Interviewer: The target is pyridoxamine 5'-phosphate oxidase from Actinomycetes.

Target sequence: MTGTGPAPASPPGTRMVALDRQESLRLLAGVPMGRVGLTQEALPVIRPANHLVTAEGDIIIRTHAGAALLSSATQSAVVVYEADRIDEAAHTGWSVMVTGRASRVTDPRLLSRYDAALTPWVSRDMEYVVRIPSEPVTGYRLER

Starting binder sequence: SEKLEEKQKKIDKLYIKMITMMVEKFEELDKELEKTEDPEERREIIKKYEEKFQKAKAKIFKKMLKVRNQ

Computed backbone of the complex, before any changes:
Amino acid sequence: MTGTGPAPASPPGTRMVALDRQESLRLLAGVPMGRVGLTQEALPVIRPANHLVTAEGDIIIRTHAGAALLSSATQSAVVVYEADRIDEAAHTGWSVMVTGRASRVTDPRLLSRYDAALTPWVSRDMEYVVRIPSEPVTGYRLER
Amino acid sequence: SEKLEEKQKKIDKLYIKMITMMVEKFEELDKELEKTEDPEERREIIKKYEEKFQKAKAKIFKKMLKVRNQ
């Protein structure tokens, strides 16, 4: 009877409405940038990234992430990818998060296609194109 | 300003906590999926974990919103 109640409702003035998978991926596809998080040698690391969402629902990123992201892509590590758009004054917006096992894209035809579609960054450093499957995906919309 | 910097540090710590928690839950999901090749069972496991991810994210995100509104 006790200790098993539902999670508390959102505070007055802000409501979080859960998004389904399709709407979450649509919102994610509508912005060009997010942030990738991972654990490197027991320490969490957060890096910005440009992304695209494929028709199959995969998240494709390229970033100047340091050795942490490159190591994760090489070793197929679990990453978190998040994007949001929050209007704090209006108390509206959304947040979408994908958690998945990242892998390096190595197929030259896919690399050429993804590089053309991603926002270009000028870099002489080695970069990797990384694929993150979007199952699971979670999302919320903020309402007044 | 110094107050805005403190808010951002609190937000960053909550985001880091969320990353750690989501990675741990994904590893649990991965282990559960290894137990079966039945597509129907796999869909049920994924659905169960999506609910767990959603609840965990909601808890941390509410804390982030409270920090932002201070």

Designer: All structures and binding outcomes here are computed predictions, not measurements.

Interviewer: What does Glu50→Asn do? This binder glutamate, on helix 2, rests against target Pro136, close to the negative charge of Glu135.

Designer: Predicted binding is weaker, so Glu50 stays. Asparagine removes the like-charge pairing but only grazes Pro136. The lost contact may matter more than any relief from repulsion.

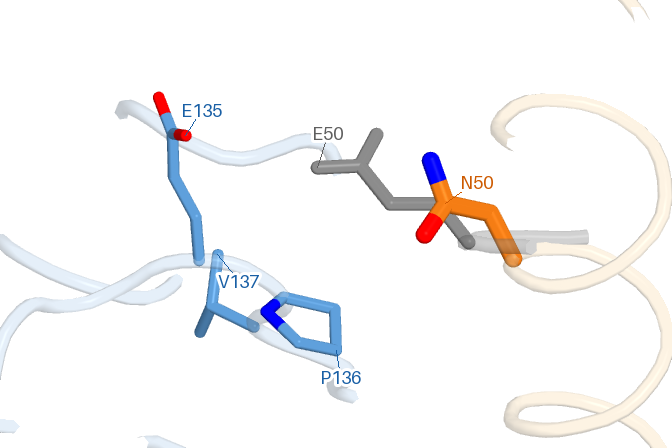
Glu50→Asn near target Glu135, Pro136 and Val137, with the old side chain gray, the new one orange and target residues blue. The close-ups each come from a single predicted structure, whose polar contacts are dashed; the text goes by what most predictions agree on, which may be fewer bonds.

Interviewer: And Tyr15→Arg, on helix 1? The tyrosine lies against target Arg35, Ile46 and Glu82.

Designer: This mutant is a better predicted binder and becomes the parent, the design that further edits build on. Arg15 forms salt bridges with target Glu82 and Asp84. Its long, positively charged side chain suits that acidic pair, which probably outweighs the cost of sitting beside target Arg35.

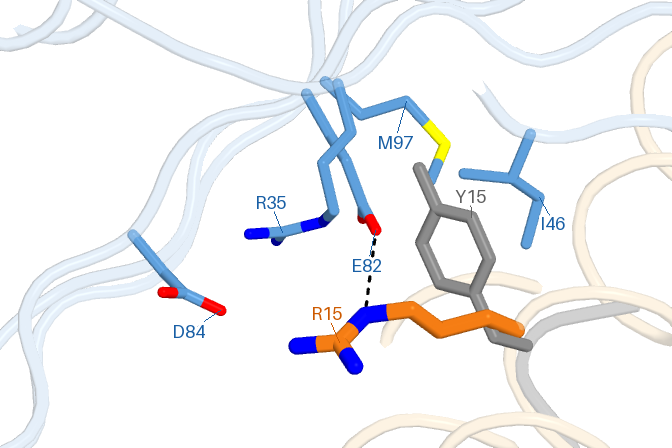
Tyr15→Arg with target Arg35, Ile46, Glu82 and Asp84.

Interviewer: What about Lys66→Glu? That lysine has no lasting contact with the target.

Designer: Predicted affinity is essentially unchanged, and the parent keeps Lys66. Glutamate finds no steady partner either, which likely explains why reversing the charge matters so little.

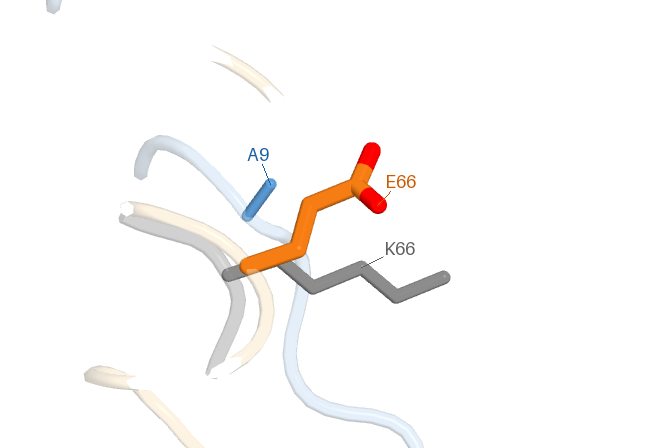
Lys66→Glu with target Ala9.

Interviewer: How does Arg15→Tyr/Ile46→Val/Lys62→Arg fare? Arg15 bridges to the acidic pair, the binder's Ile46 touches target Glu135, and Lys62 meets target Met16.

Designer: It is strongly disfavored by the calculation. Tyr15 hydrogen-bonds to target Asp84 but cannot form salt bridges, Val46 hardly reaches Glu135, and Arg62 still meets Met16. Losing the bridges plausibly contributes, given the earlier result at position 15, but the other edits may share the blame.

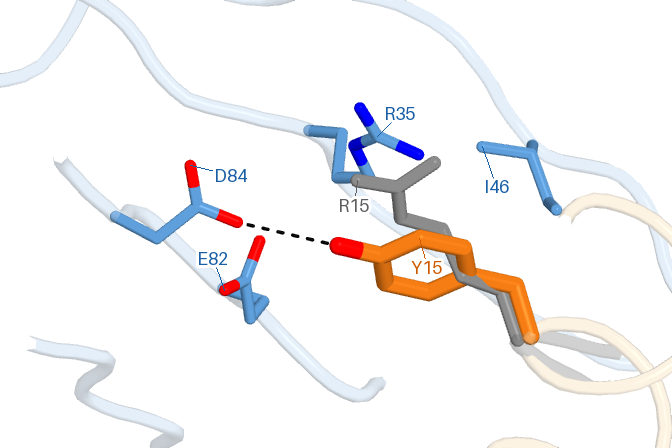
Arg15→Tyr with target Arg35, Ile46, Glu82 and Asp84.

Interviewer: And Lys57→His? The lysine hydrogen-bonds to target Ser95 and runs alongside Met97, Thr138 and Tyr140.

Designer: Predicted affinity is higher, and His57 joins the parent. It hydrogen-bonds to both Ser95 and Thr138, keeps the lysine's other neighbors, and adds target Val96 and Gly139. A compact ring that can donate and accept hydrogen bonds seems to fit these strands better than a flexible chain. Elsewhere, binder Arg15 gains contact with target Ile46, and binder Arg68 with target Ile86.

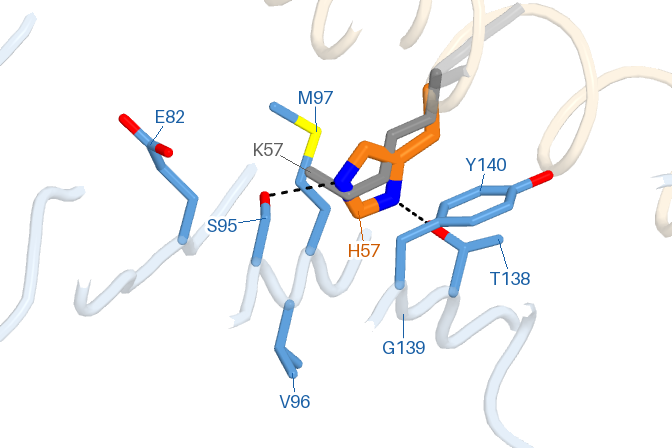
Lys57→His with target Ser95, Val96, Met97, Thr138, Gly139 and Tyr140.

Interviewer: What does Lys66→Glu do in this parent, where the lysine still lacks a steady target partner?

Designer: The calculation has no real preference, so Lys66 remains. Binder Leu65 picks up target Ile86, but Glu66 itself stays unengaged, apparently outside the working interface.

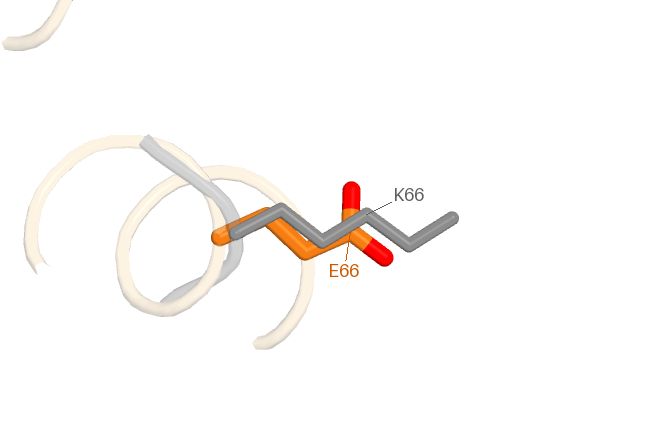
Lys66→Glu, with no target residue near enough to be drawn.

Interviewer: What happens with Phe26→Ile? The ring spans target Val78, Thr99, Gly100 and Pro136.

Designer: That makes a poorer predicted binder. Isoleucine retains Val78 and Thr99 but loses Gly100 and Pro136. Both side chains are hydrophobic, so this patch probably needs the reach and broad face of the ring. Phe26 stays.

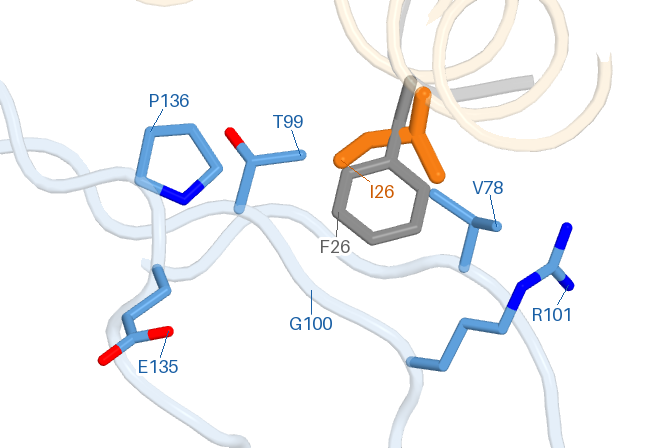
Phe26→Ile with target Val78, Thr99, Gly100 and Pro136.

Interviewer: And Lys55→Gln/Lys62→Gly/Asn69→Ser? Lys55 has no stable target contact, Lys62 leans on target Met16, and Asn69 just brushes target His91.

Designer: Predicted binding is about the same, and none of these edits is kept. Gly62 scarcely meets Met16, while Gln55 and Ser69 have no steady partners. Binder Leu65 again gains target Ile86. The replaced side chains seem to contribute little, although opposing effects could cancel.

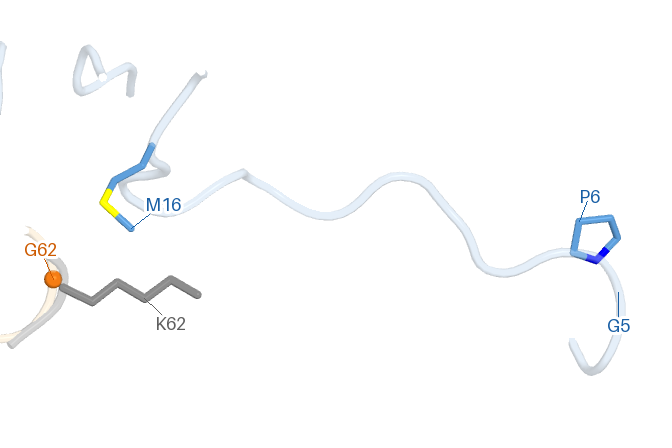
Lys62→Gly with target Gly5, Pro6 and Met16.

Interviewer: Consider Gln54→Ser/His57→Tyr/Phe61→Leu. Gln54 touches target Thr138 and hydrogen-bonds to Tyr140, His57 bonds to target Ser95 and Thr138, and Phe61 contacts target Met16, Ile86, Ser95 and Tyr140.

Designer: Predicted affinity stays roughly level, so the parent stands. Ser54 preserves the hydrogen bonding to Tyr140. Tyr57 covers much of the histidine's site and bonds to target Glu82 and Ser95, while Leu61 keeps the old neighbors except Ile86. Another polar ring at 57 and a smaller hydrophobe at 61 appear acceptable, at least in this combination.

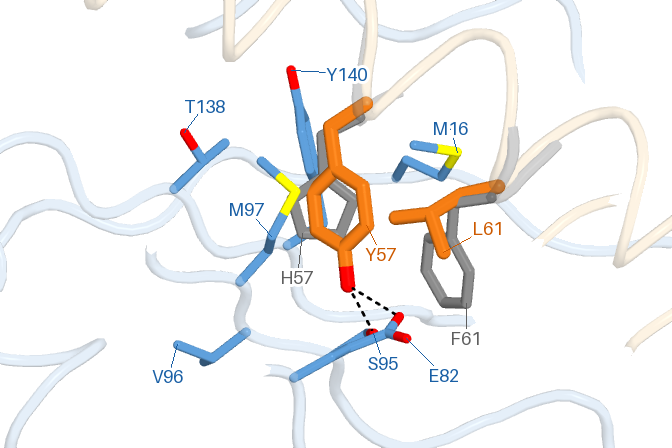
His57→Tyr/Phe61→Leu with target Met16, Glu82, Ser95, Met97, Thr138 and Tyr140.

Interviewer: What about Gln54→Arg alone? Besides touching target Thr138, the glutamine bonds to Tyr140 through both side chain and backbone.

Designer: It is neither favored nor disfavored, and Gln54 stays. Arginine loses Thr138 and the side-chain hydrogen bond, but still lies against Tyr140 and keeps the backbone bond. That suggests the glutamine's amide is dispensable.

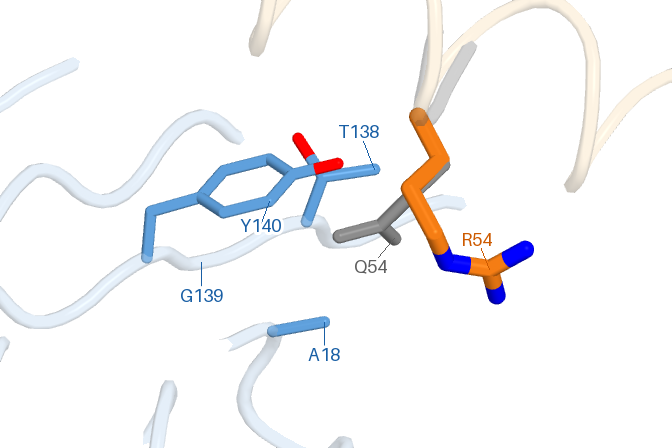
Gln54→Arg with target Ala18, Thr138, Gly139 and Tyr140.

Interviewer: How about Arg15→Phe/Ile16→Asp/Leu65→Phe? Arg15 pairs with target Glu82 and Asp84, Ile16 touches target Pro44, and Leu65 meets target Met16 and Leu142.

Designer: Predicted affinity is lower. Phe15 touches target Arg35 and Glu82 without salt bridges, Asp16 puts a charge against nonpolar Pro44, and Phe65 contacts target His91 and Leu142. Binder Arg68 also loses its salt bridge to target Glu88. Poorer charge matching is a likely cause, though no edit is isolated.

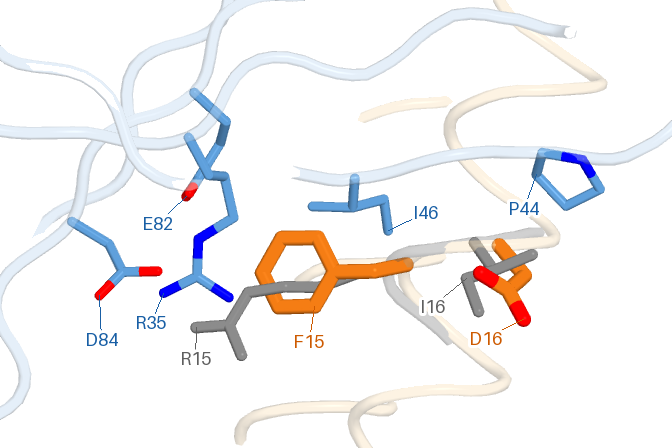
Arg15→Phe/Ile16→Asp with target Arg35, Pro44, Ile46, Glu82 and Asp84.

Interviewer: And Arg15→Asp/Phe61→Arg/Arg68→Leu? Arg15 holds the acidic pair, Phe61 sits among target Met16, Ile86, Ser95 and Tyr140, and Arg68 touches target Ile86 and bridges to Glu88.

Designer: The calculation disfavors this mutant. Asp15 forms a salt bridge with target Arg35, and Arg61 takes over target Glu82 and Asp84, though it too lies near Arg35. But Arg61 gives up Met16, Ile86 and Ser95, Leu68 cannot bridge to Glu88, and binder Gln54 loses its backbone bond to Tyr140. The new charge pairs apparently fail to repay those losses.

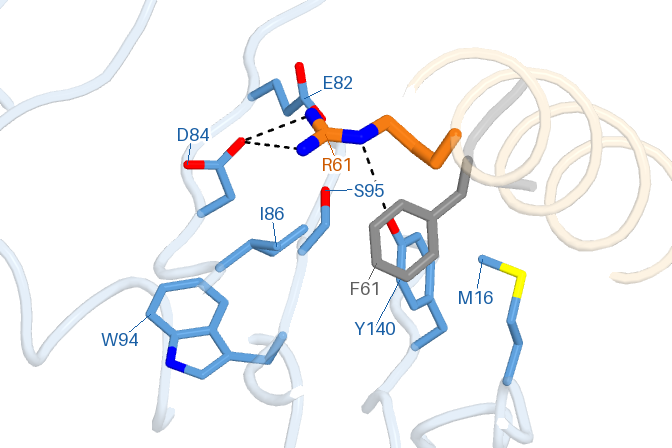
Phe61→Arg with target Met16, Glu82, Asp84, Ile86, Ser95 and Tyr140.

Interviewer: What comes of Gln54→Met/Ala58→Met/Phe61→Met? All three original residues touch target Tyr140.

Designer: Predicted binding weakens. Met54 keeps only the backbone bond to Tyr140, and Met61 holds target Met16 and Ser95 but loses Ile86 and Tyr140. Met58 reaches both Met16 and Tyr140. A poorer fit around the target tyrosine may be responsible, but it cannot be assigned to one edit.

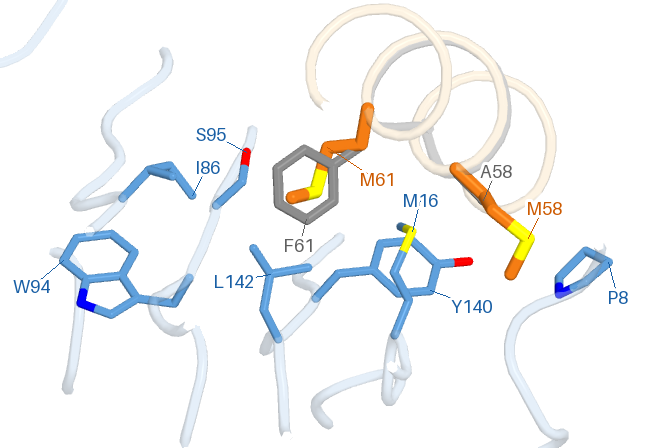
Ala58→Met/Phe61→Met with target Met16, Ile86, Ser95 and Tyr140.

Interviewer: And Phe53→Asn? This ring rests on target Thr99 and Pro136.

Designer: The mutant is a poorer predicted binder, so Phe53 is retained. Asparagine leaves both partners and touches target Thr138 instead. A small polar side chain probably cannot cover the patch that binder Phe53 shares with Phe26.

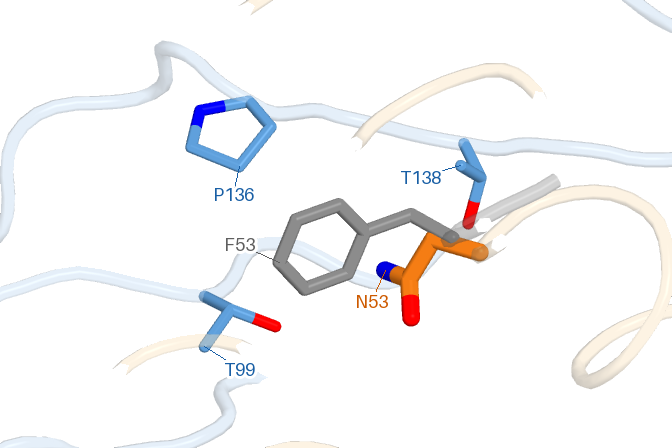
Phe53→Asn with target Thr99, Pro136 and Thr138.

Interviewer: What about Ile16→Leu/Met18→Val/Asp30→Glu? Ile16 touches target Pro44, Met18 touches target Met97, and Asp30 forms a salt bridge with target Arg101.

Designer: Predicted binding is stronger, and all three edits enter the parent. Leu16 extends across target Pro44, Val45 and Ile46, while Val18 and Glu30 keep their predecessors' partners. Binder Ile19 also gains target Pro44, and binder Val23 gains target Thr39. Helix 1 may sit more snugly, but the credit belongs to the edits as a set.

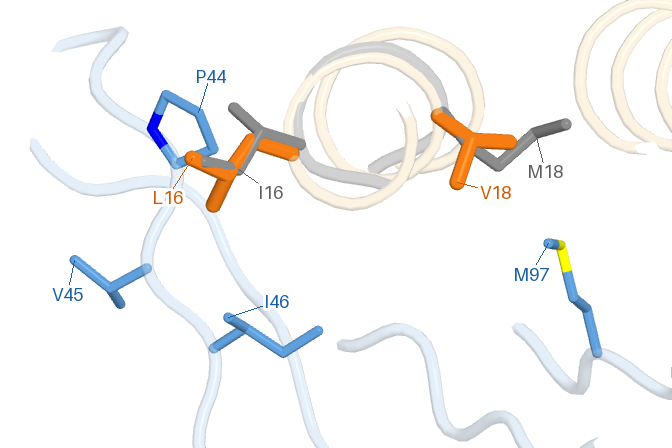
Ile16→Leu/Met18→Val with target Pro44, Val45, Ile46 and Met97.

Interviewer: How does His57→Asp fare? The histidine contacts target Ser95 through Met97 and Thr138 through Tyr140.

Designer: Predicted affinity is far lower, and His57 stays. Aspartate keeps a hydrogen bond to Thr138 and contact with Tyr140, but loses the whole Ser95 to Met97 stretch. It seems too short to span the site, and burying its negative charge may add a penalty.

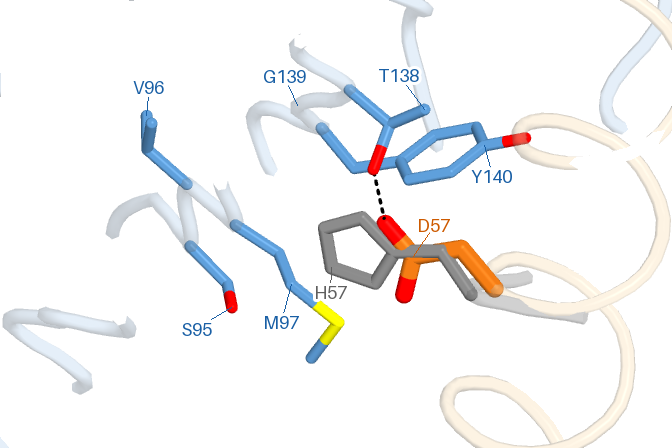
His57→Asp with target Ser95, Val96, Met97, Thr138, Gly139 and Tyr140.

Interviewer: And Gln54→Leu/Lys62→Arg/Leu65→Asp? In this parent, Gln54 bonds to target Tyr140 through its backbone, Lys62 skims target Met16, and Leu65 contacts target Met16, Ile86 and Leu142.

Designer: There is little change in predicted binding, so the parent is kept. Leu54 retains the backbone bond and settles against target Thr138 and Tyr140, Arg62 rests on Met16, and Asp65 keeps only Leu142. Binder Asn69 gains a hydrogen bond to target His91, while binder Arg68 loses its bridge to target Glu88. Gains and losses may balance.

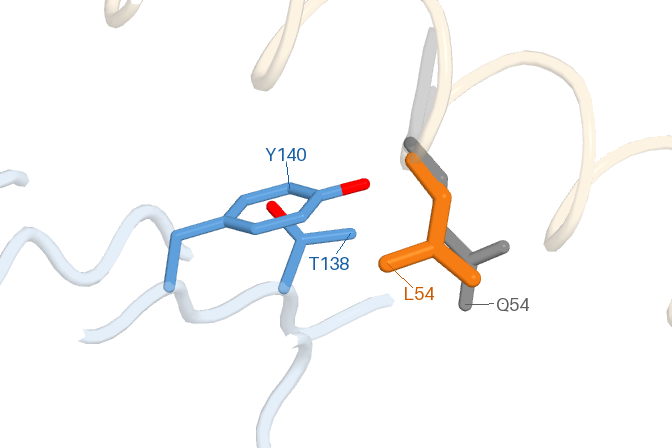
Gln54→Leu with target Thr138 and Tyr140.

Interviewer: What does Ile19→Leu do? The isoleucine nestles among target Gly37, Leu38, Pro44, Ile46 and Val80.

Designer: It gives a comparable predicted binder, and Ile19 remains. Leucine reaches the same target residues, suggesting that this hydrophobic patch accepts either branching pattern.

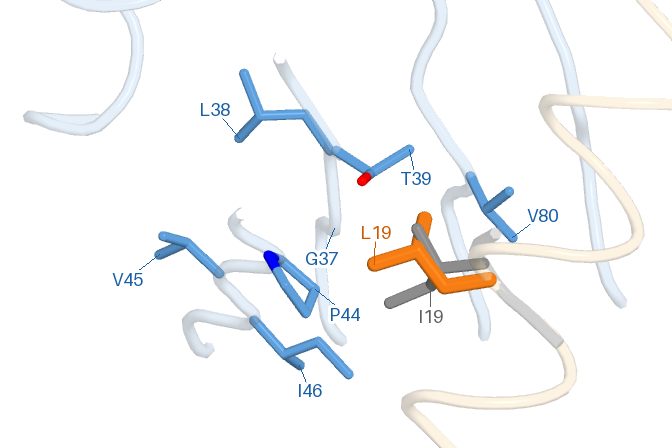
Ile19→Leu with target Gly37, Leu38, Pro44, Ile46 and Val80.

Interviewer: And Glu27→Leu/Phe53→Met/His57→Lys? Glu27 grazes target Val78, Phe53 covers target Thr99 and Pro136, and His57 links target Ser95 and Thr138.

Designer: Predicted binding is much weaker. Leu27 only brushes target Val78 and Arg101, and Met53 leaves the ring's patch for a faint contact with Thr138. Lys57 bonds to Thr138 but loses target Ser95, Val96 and Gly139. Removing both rings probably hurts, consistent with the single edits at 53 and 57, though their shares are unknown.

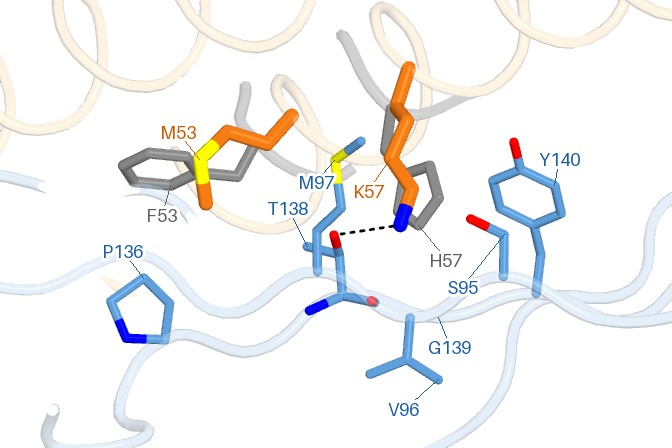
Phe53→Met/His57→Lys with target Ser95, Met97, Pro136, Thr138 and Tyr140.

Interviewer: Which design comes out best overall?

Designer: The parent carrying Tyr15→Arg/Ile16→Leu/Met18→Val/Asp30→Glu/Lys57→His. It is a far better predicted binder than the starting design, and its interface is modelled with confidence.

Final sequence: SEKLEEKQKKIDKLRLKVITMMVEKFEELEKELEKTEDPEERREIIKKYEEKFQKAHAKIFKKMLKVRNQ

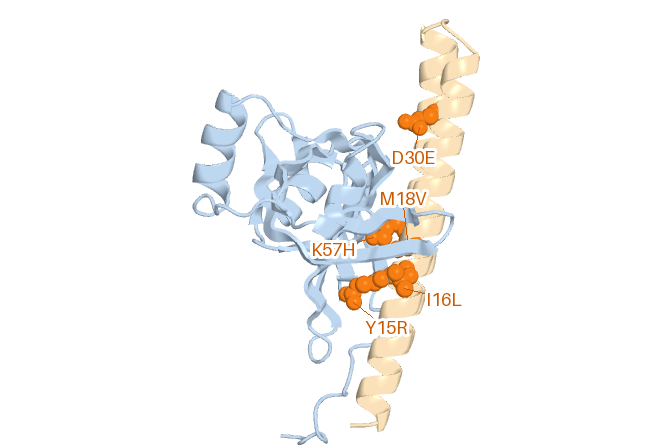
The whole final complex, with the target pale blue, the binder pale orange and side chains that differ from the start as orange spheres.

Interviewer: So what does this target want from a binder?

Designer: The predictions favor arginine at binder position 15, facing target Glu82 and Asp84, and a hydrogen-bonding ring at 57, between target Ser95 and Thr138. Histidine has the clearest support there, with tyrosine tolerated in one combination. They also favor phenylalanine at 26 and 53, covering target Thr99 and Pro136.

On helix 1, Leu16, Val18 and Glu30 are favored together, with Glu30 paired to target Arg101, and position 19 takes isoleucine or leucine. On helix 2, a hydrophobe such as Phe61 appears suitable near target Met16 and Tyr140, though that evidence comes from combined edits. Position 54 accepts several side chains while its backbone bonds to Tyr140, and position 66 accepts either charge.

The predictions argue against isoleucine at 26, asparagine at 50 or 53, and especially aspartate at 57. Every mutant that gives up Arg15 is also disfavored, even one that builds new salt bridges.